The binder covers a mostly helical surface of Ycf3, a photosystem I assembly protein from Microcystis aeruginosa. Greasy and aromatic side chains fill much of this surface, with polar and charged groups around them.

Target sequence: MAYLNRGVLYYHQQQEPDLALSDYNQAININPREAQAYANRGVLYYYRQEREKAIRDLRQAAELFRQQGDAFYEEIMKVLRELGAV

Starting minibinder, 94 residues: MSERERESEEEAEEILKDAKKKMKELLKELRKETPDPEKIRELMRELKRLIRRMKRILRSASHHHHHPHVNNVYTLFALELLRVALAYRRQASR

Co-folded model of the target and the binder:
Amino acid sequence: MAYLNRGVLYYHQQQEPDLALSDYNQAININPREAQAYANRGVLYYYRQEREKAIRDLRQAAELFRQQGDAFYEEIMKVLRELGAV
Amino acid sequence: MSERERESEEEAEEILKDAKKKMKELLKELRKETPDPEKIRELMRELKRLIRRMKRILRSASHHHHHPHVNNVYTLFALELLRVALAYRRQASR
Repeated sequence: MAYLNRGVLYYHQQQEPDLALSDYNQAININPREAQAYANRGVLYYYRQEREKAIRDLRQAAELFRQQGDAFYEEIMKVLRELGAV
Repeated sequence: MSERERESEEEAEEILKDAKKKMKELLKELRKETPDPEKIRELMRELKRLIRRMKRILRSASHHHHHPHVNNVYTLFALELLRVALAYRRQASR
């Protein structure tokens, strides 16, 4: 949780996408089922022009949200449809 | 939860509500056969202001405690912004 919060801060407040990426990676390392970390890392990868990595992370986030019964599933599916990845 | 945390959550929700409205208007315009470039610029300008406000809330929330509700609101905001970016790219490629 702390690394997820810090990654969000670094990406948006300090505009340091490499630090945000590192924090998202650490959040996933600590909890591989942290769906929001995958979602946020996927968005970051898209803006870094790493489309395939973005799609992989967004798909992982969608699967985890679906398993957890979380409404974020539908929001991520909208993005994946726009990407042509579903 | 502190009063500052509650105020941050309330402001984040209001920003999300306003941003969703602007993003809907922007998506509608971007999907037209002949989008109005001035309307797109104005909607983007307004959306950028909302993004800056959200950034301030995220910084404030991180200084004191973790904020799972603000993180949820942020994730929704980021996903909606990505949808707008994708629509903008599609229009620009035509």

All structures and outcomes here come from computation, and none has been checked by experiment. Each round alters the template, the best design so far. Mutated residues are the binder's, and the partners they touch are the target's.

## Round 1: positions 58 and 79

Binder Leu58, in helix 2, rests on Val8, while Leu79, in helix 3, meets Ile76 and Val79. Does binding survive alanine in place of Leu58 and phenylalanine in place of Leu79?

Prediction: No, it weakens sharply, and no reliable pose emerges. Alanine may leave a gap, or the ring may crowd its neighbours.

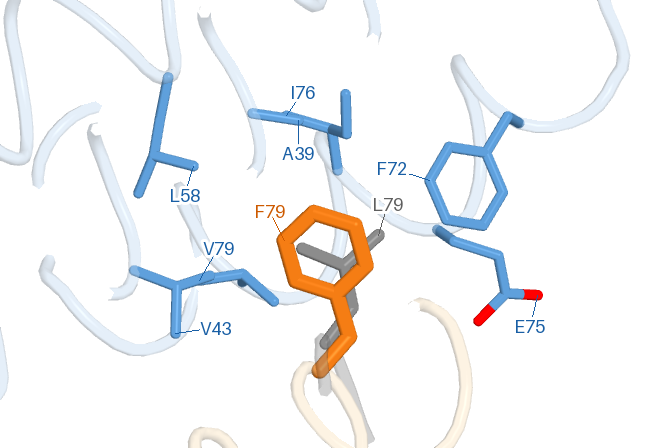
Phenylalanine in place of Leu79 near target Ile76 and Val79, with the old side chain gray, the new orange and the target blue. These views use one predicted model apiece and draw its polar contacts as dashes; only those that persist from model to model count as bonds in the text.

## Round 2: positions 74 and 75

In helix 3, Tyr74 covers Val8 and hydrogen-bonds to His12, and Thr75 touches Phe72. What happens to binding with threonine in place of Tyr74 and serine in place of Thr75?

Prediction: It likely falls steeply. The binder finds no dependable placement, perhaps because both smaller side chains give up packing surface.

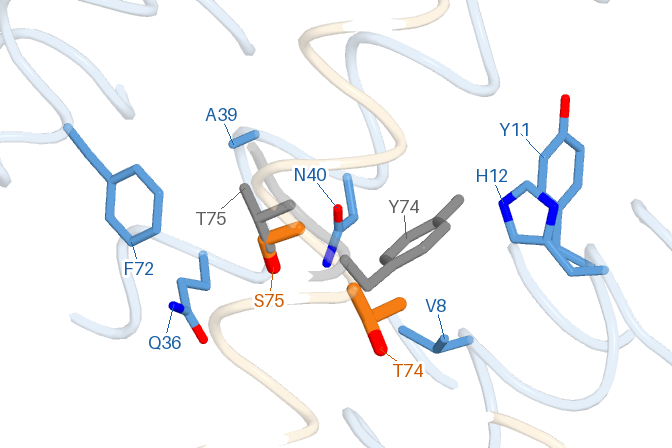
Threonine at 74 and serine at 75, overlaid on the template's pose near target Val8, His12 and Phe72.

## Round 3: positions 72 and 90

Also in helix 3, Asn72 hydrogen-bonds to Gln36 and touches Phe72, while Arg90 has no lasting partner. Are arginine in place of Asn72 and lysine in place of Arg90 favourable for binding?

Prediction: Yes, favourable, and this becomes the template. Arg72 keeps Phe72 and forms a salt bridge with Asp70. That plausibly outweighs lost contacts at target His12 and Met1, though Lys90, still unpartnered, may contribute.

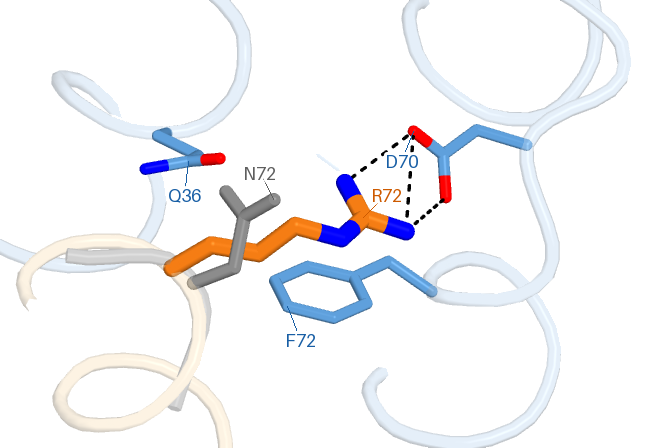
Arginine in place of Asn72, with target Gln36, Asp70 and Phe72.

## Round 4: positions 62 and 75

Ser62, in helix 2, now lacks a steady contact; Thr75 hydrogen-bonds to Asn40 and touches Phe72. Does binding withstand leucine in place of Ser62 and histidine in place of Thr75?

Prediction: No, it weakens. Leu62 reaches Asn5 and Leu9, and His75 meets Gln36 and Phe72, but the Asn40 bond disappears and the binder shifts. The larger side chains may be displacing it.

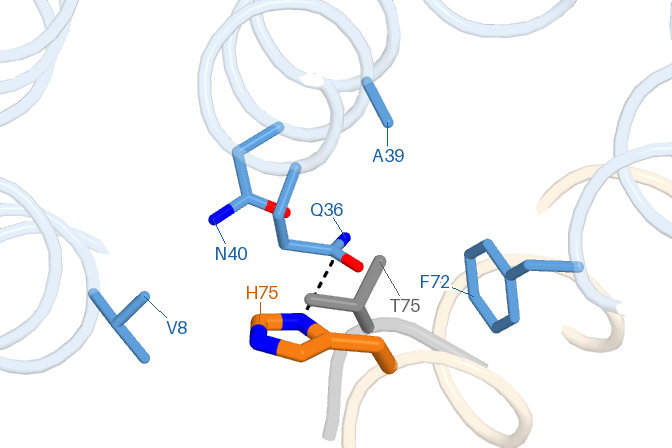
Histidine in place of Thr75, with target Gln36, Asn40 and Phe72.

## Round 5: position 80

Glu80, in helix 3, sits near the similarly negative Glu75. What happens to binding with aspartate in place of Glu80?

Prediction: It likely stays put, so the template stands. Aspartate is shorter but presumably preserves the repulsion.

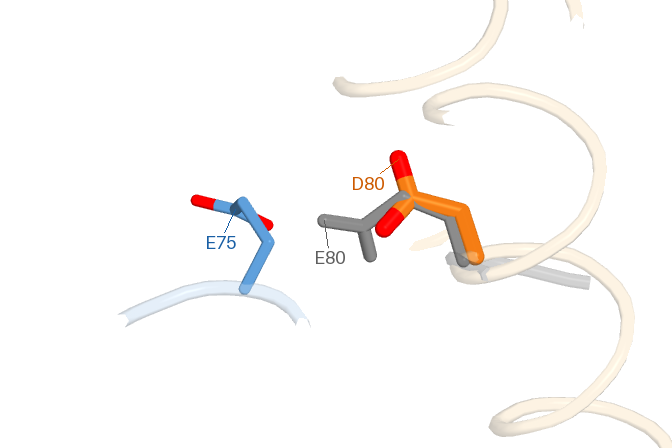
Aspartate in place of Glu80, beside target Glu75.

## Round 6: positions 71 and 82

In helix 3, Asn71 grazes Gln36, and Leu82 nestles against Tyr46, Tyr47 and Val79. Would histidine in place of Asn71 and tyrosine in place of Leu82 help binding?

Prediction: No, they are strongly unfavourable, leaving no credible pose. Tyrosine may be too large for the leucine's niche, although histidine could share the blame.

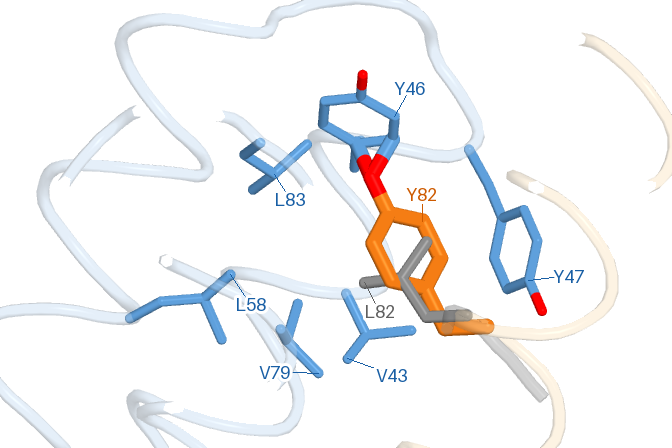
Tyrosine in place of Leu82, among target Val43, Tyr46, Tyr47 and Val79.

## Round 7: positions 55 and 72

Lys55, in helix 2, brushes His12 and Gln15; Arg72 engages Asp70 and Phe72. Does binding survive arginine in place of Lys55 and asparagine in place of Arg72?

Prediction: No, it weakens. Arg55 leans on His12, while Asn72 exchanges both partners for a hydrogen bond to Gln36. This echoes round 3 in suggesting that Arg72 matters, though neither round isolates it.

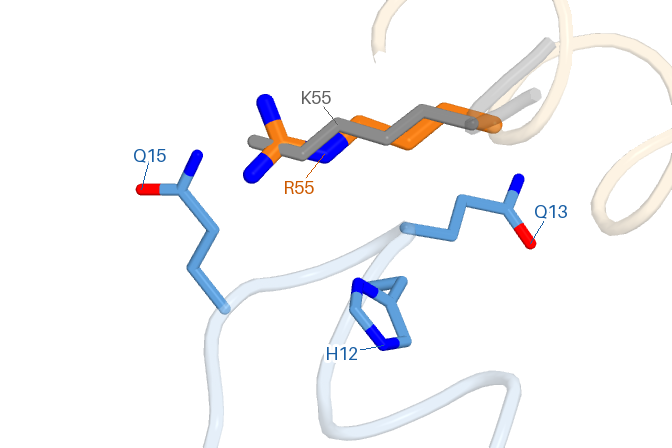
Arginine in place of Lys55, near target His12, Gln13 and Gln15.

## Round 8: position 71

Asn71 only skims Gln36. What becomes of binding with threonine in place of Asn71?

Prediction: It likely holds level, and the template stays. Threonine hydrogen-bonds to Asn5 and touches Val8, new contacts that bring no evident gain.

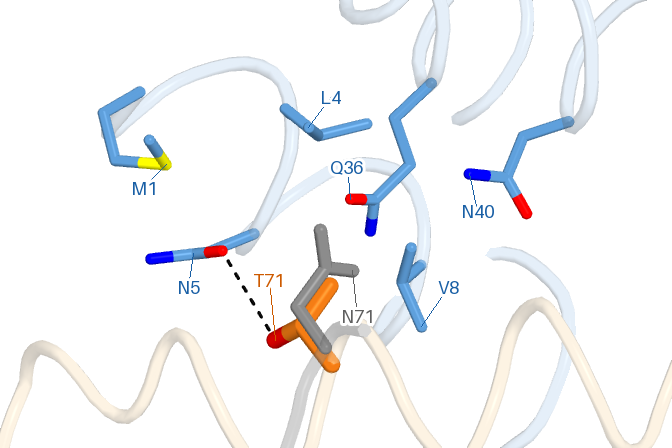
Threonine in place of Asn71, with target Asn5, Val8 and Gln36.

## Round 9: position 80

Glu80 still faces the negative charge of Glu75. Is lysine in place of Glu80 a favourable change for binding?

Prediction: Yes, favourable, and it is carried forward. Lysine lies against Glu75 and forms a salt bridge, while binder Lys55 and Asn71 regain hydrogen bonds. Since aspartate made little difference, turning repulsion into attraction is the likely reason.

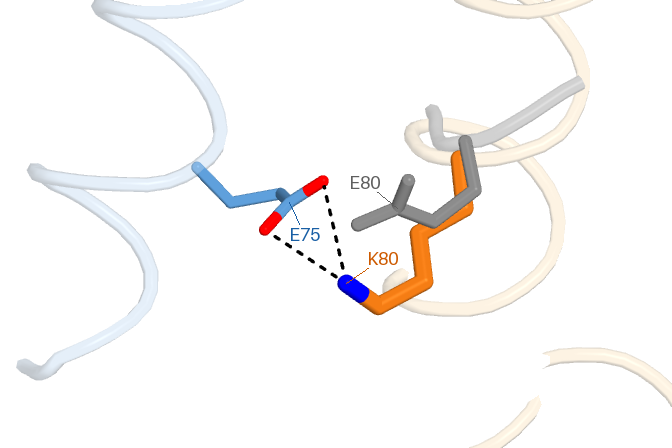
Lysine in place of Glu80, beside target Glu75.

## Round 10: position 82

Leu82 now sits against Val43, Tyr46 and Val79. Does binding survive tryptophan in place of Leu82 intact?

Prediction: No, it weakens greatly. Tryptophan keeps those partners and also reaches the target's Gly42, Ala54, Leu58 and Leu83. More contact need not mean better fit: the ring probably overfills the pocket.

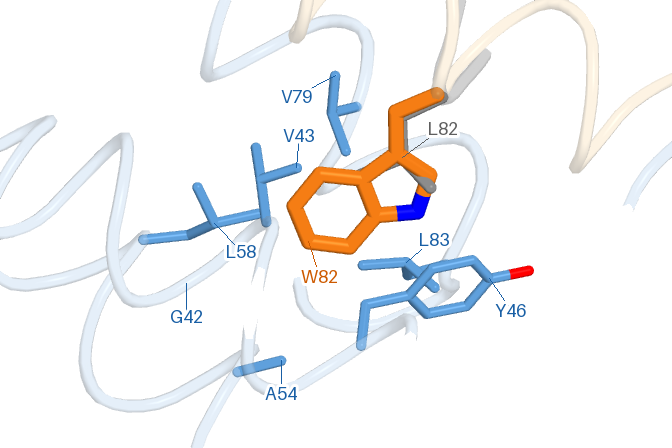
Tryptophan in place of Leu82, among target Gly42, Val43, Tyr46, Ala54 and Val79.

## Round 11: positions 68 and 82

Pro68, early in helix 3, hardly reaches Met1, and Leu82 occupies the same pocket. What happens to binding with lysine in place of Pro68 and valine in place of Leu82?

Prediction: It likely changes little, and neither is kept. Lys68 remains marginal, and Val82 meets Val43, Tyr46 and Tyr47, while binder Arg31 loses its salt bridge to Glu82. A smaller greasy residue seems tolerable here.

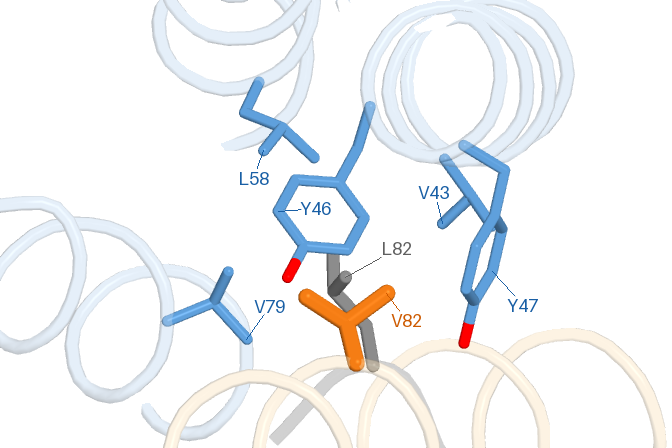
Valine in place of Leu82, near target Val43, Tyr46 and Tyr47.

## Round 12: positions 31 and 80

Arg31, in helix 1, pairs with Glu82, and Lys80 pairs with Glu75. Do tyrosine in place of Arg31 and asparagine in place of Lys80 benefit binding?

Prediction: No, they are unfavourable. Tyr31 hydrogen-bonds to Glu82, Asn80 scarcely reaches Glu75, and binder Tyr74 loses His12. Giving up both charge pairs probably costs more than a new bridge from binder Lys90 to Glu82 repays.

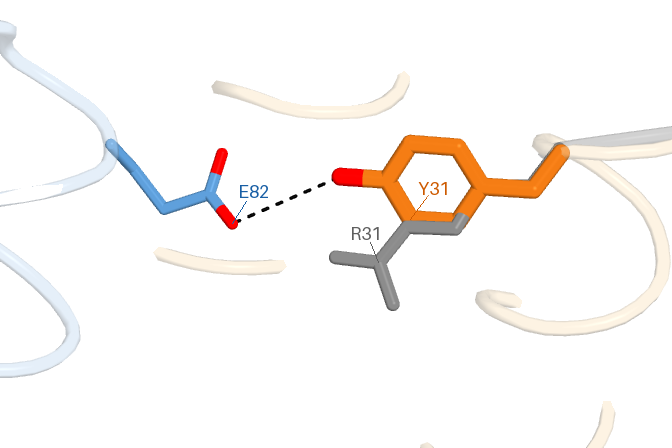
Tyrosine in place of Arg31, beside target Glu82.

## Round 13: positions 62 and 82

Ser62 lightly touches Leu9, and Leu82 contacts Val43, Tyr46 and Val79. Does binding withstand proline in place of Ser62 and glutamine in place of Leu82?

Prediction: No, it drops severely, with no trustworthy pose. Proline may disrupt helix 2, and glutamine would put a polar amide in a greasy pocket; either could be responsible.

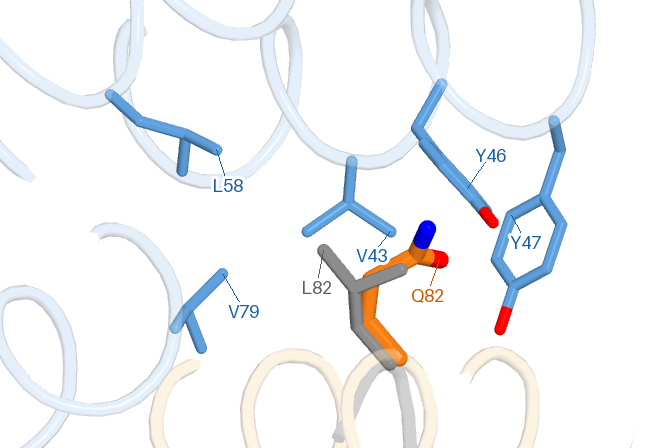
Glutamine in place of Leu82, overlaid on the template's pose near target Val43, Tyr46 and Val79.

## Round 14: positions 48 and 86

Lys48, in helix 2, has no regular partner; Leu86, in helix 3, rests on Tyr46 and Leu83. What happens to binding with arginine in place of Lys48 and valine in place of Leu86?

Prediction: It likely goes up, and both join the template. Arg48 stays unengaged, while Val86 keeps the leucine's partners and adds Glu82. Binder Ala78 now meets Val43, and Lys90 bonds to the side chain and backbone of Glu82. Valine may let the helix settle closer, though its effect is not separated from arginine's.

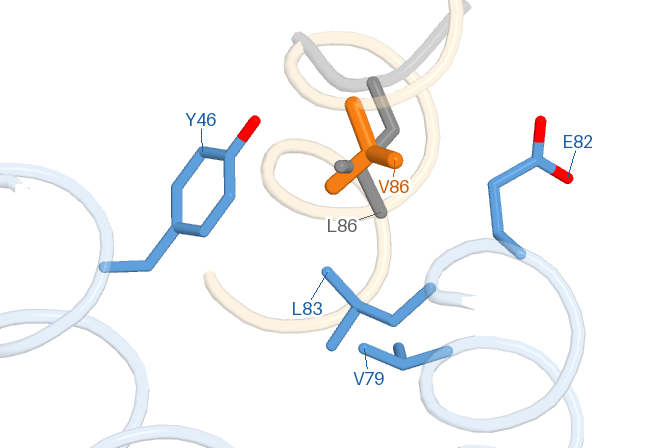
Valine in place of Leu86, with target Tyr46, Glu82 and Leu83.

## Round 15: position 82

Leu82 remains against Val43, Tyr46 and Val79. Is isoleucine in place of Leu82 good for binding?

Prediction: No, unfavourable. Isoleucine keeps these partners and adds Tyr47, but binder Val86 loses Leu83. Given that the similarly branched valine was tolerated on an earlier template, the contacts do not fully explain this.

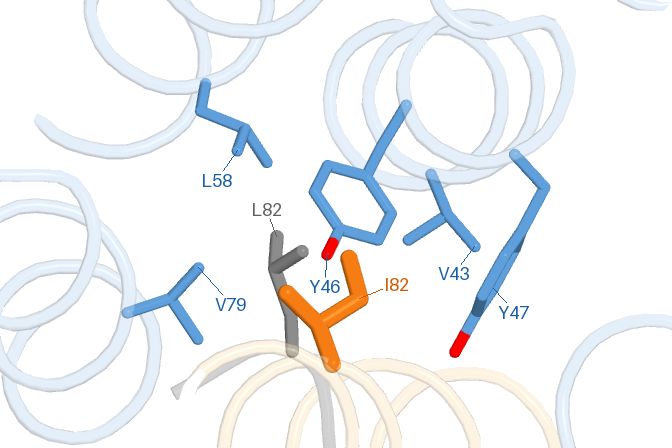
Isoleucine in place of Leu82, among target Val43, Tyr46, Tyr47 and Val79.

## Round 16: positions 8 and 76

Ser8, in helix 1, makes no steady contact, while Leu76, in helix 3, lies on Phe72 and Glu75. Does binding survive glycine in place of Ser8 and methionine in place of Leu76?

Prediction: Yes, essentially intact, though the template stays. Gly8 has no partner either, and flexible, greasy methionine appears to cover the same surface as leucine.

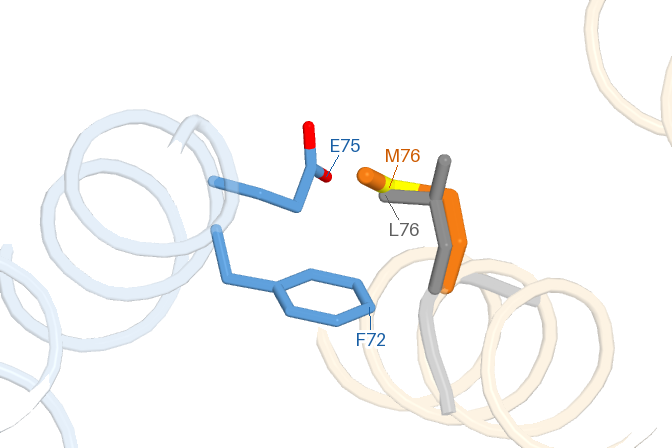
Methionine in place of Leu76, with target Phe72 and Glu75.

## Round 17: positions 55 and 59

In helix 2, Lys55 leans on His12 and Arg59 on Gln13. What happens to binding with glutamine in place of Lys55 and histidine in place of Arg59?

Prediction: It likely stays put, and neither is adopted. Each keeps its partner, suggesting these contacts need no positive charge.

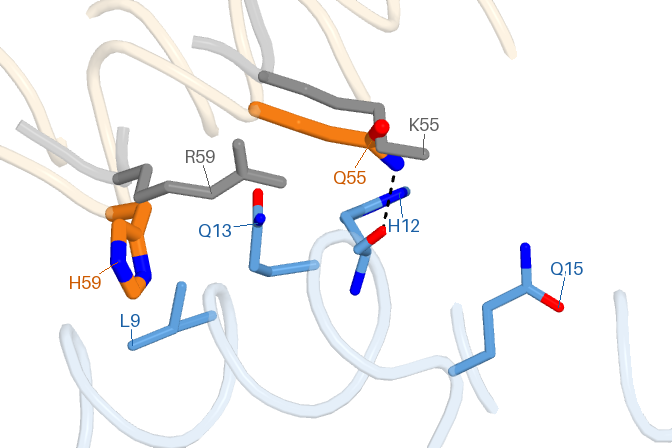
Glutamine at 55 and histidine at 59, near target His12 and Gln13.

## What this target wants

The best design comes from round 14 and carries Arg48, Arg72, Lys80, Val86 and Lys90. It is predicted to bind far better than the start, with a confidently modelled interface.

Final sequence: MSERERESEEEAEEILKDAKKKMKELLKELRKETPDPEKIRELMRELRRLIRRMKRILRSASHHHHHPHVNRVYTLFALKLLRVAVAYRKQASR

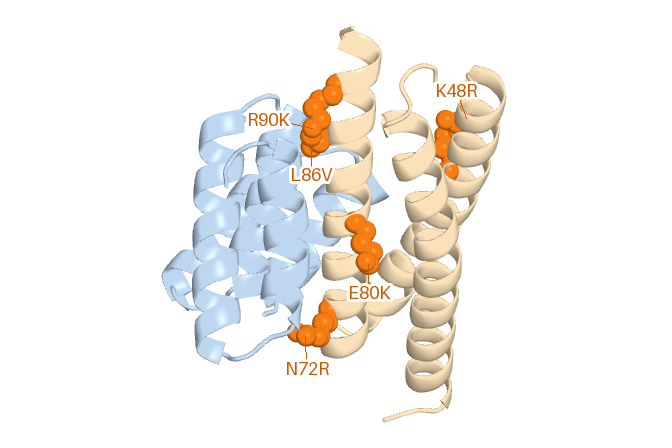
The final complex, target pale blue and binder pale orange, with side chains changed from the start as orange spheres.

The predictions favor an interface carried by helix 3, with moderately sized greasy residues at its core: leucine at binder 82 against target Val43, Tyr46 and Val79, leucine at 79, leucine or methionine at 76, and valine at 86. They also favor keeping binder Tyr74 and Thr75, which combine packing with hydrogen bonds, and Leu58, although these changed only in paired mutations.

Around that core, they favor positive side chains facing the target's acids. The clearest case is Lys80 opposite target Glu75, with less direct support for Arg72 opposite Asp70 and for Arg31 and Lys90 near Glu82. Binder positions 55, 59 and 71 look more forgiving.

The predictions argue against an acid at 80, tryptophan or isoleucine at 82 and, less certainly, tyrosine or glutamine there, or proline at 62. On this surface, fit and complementary charge appear to count for more than added bulk.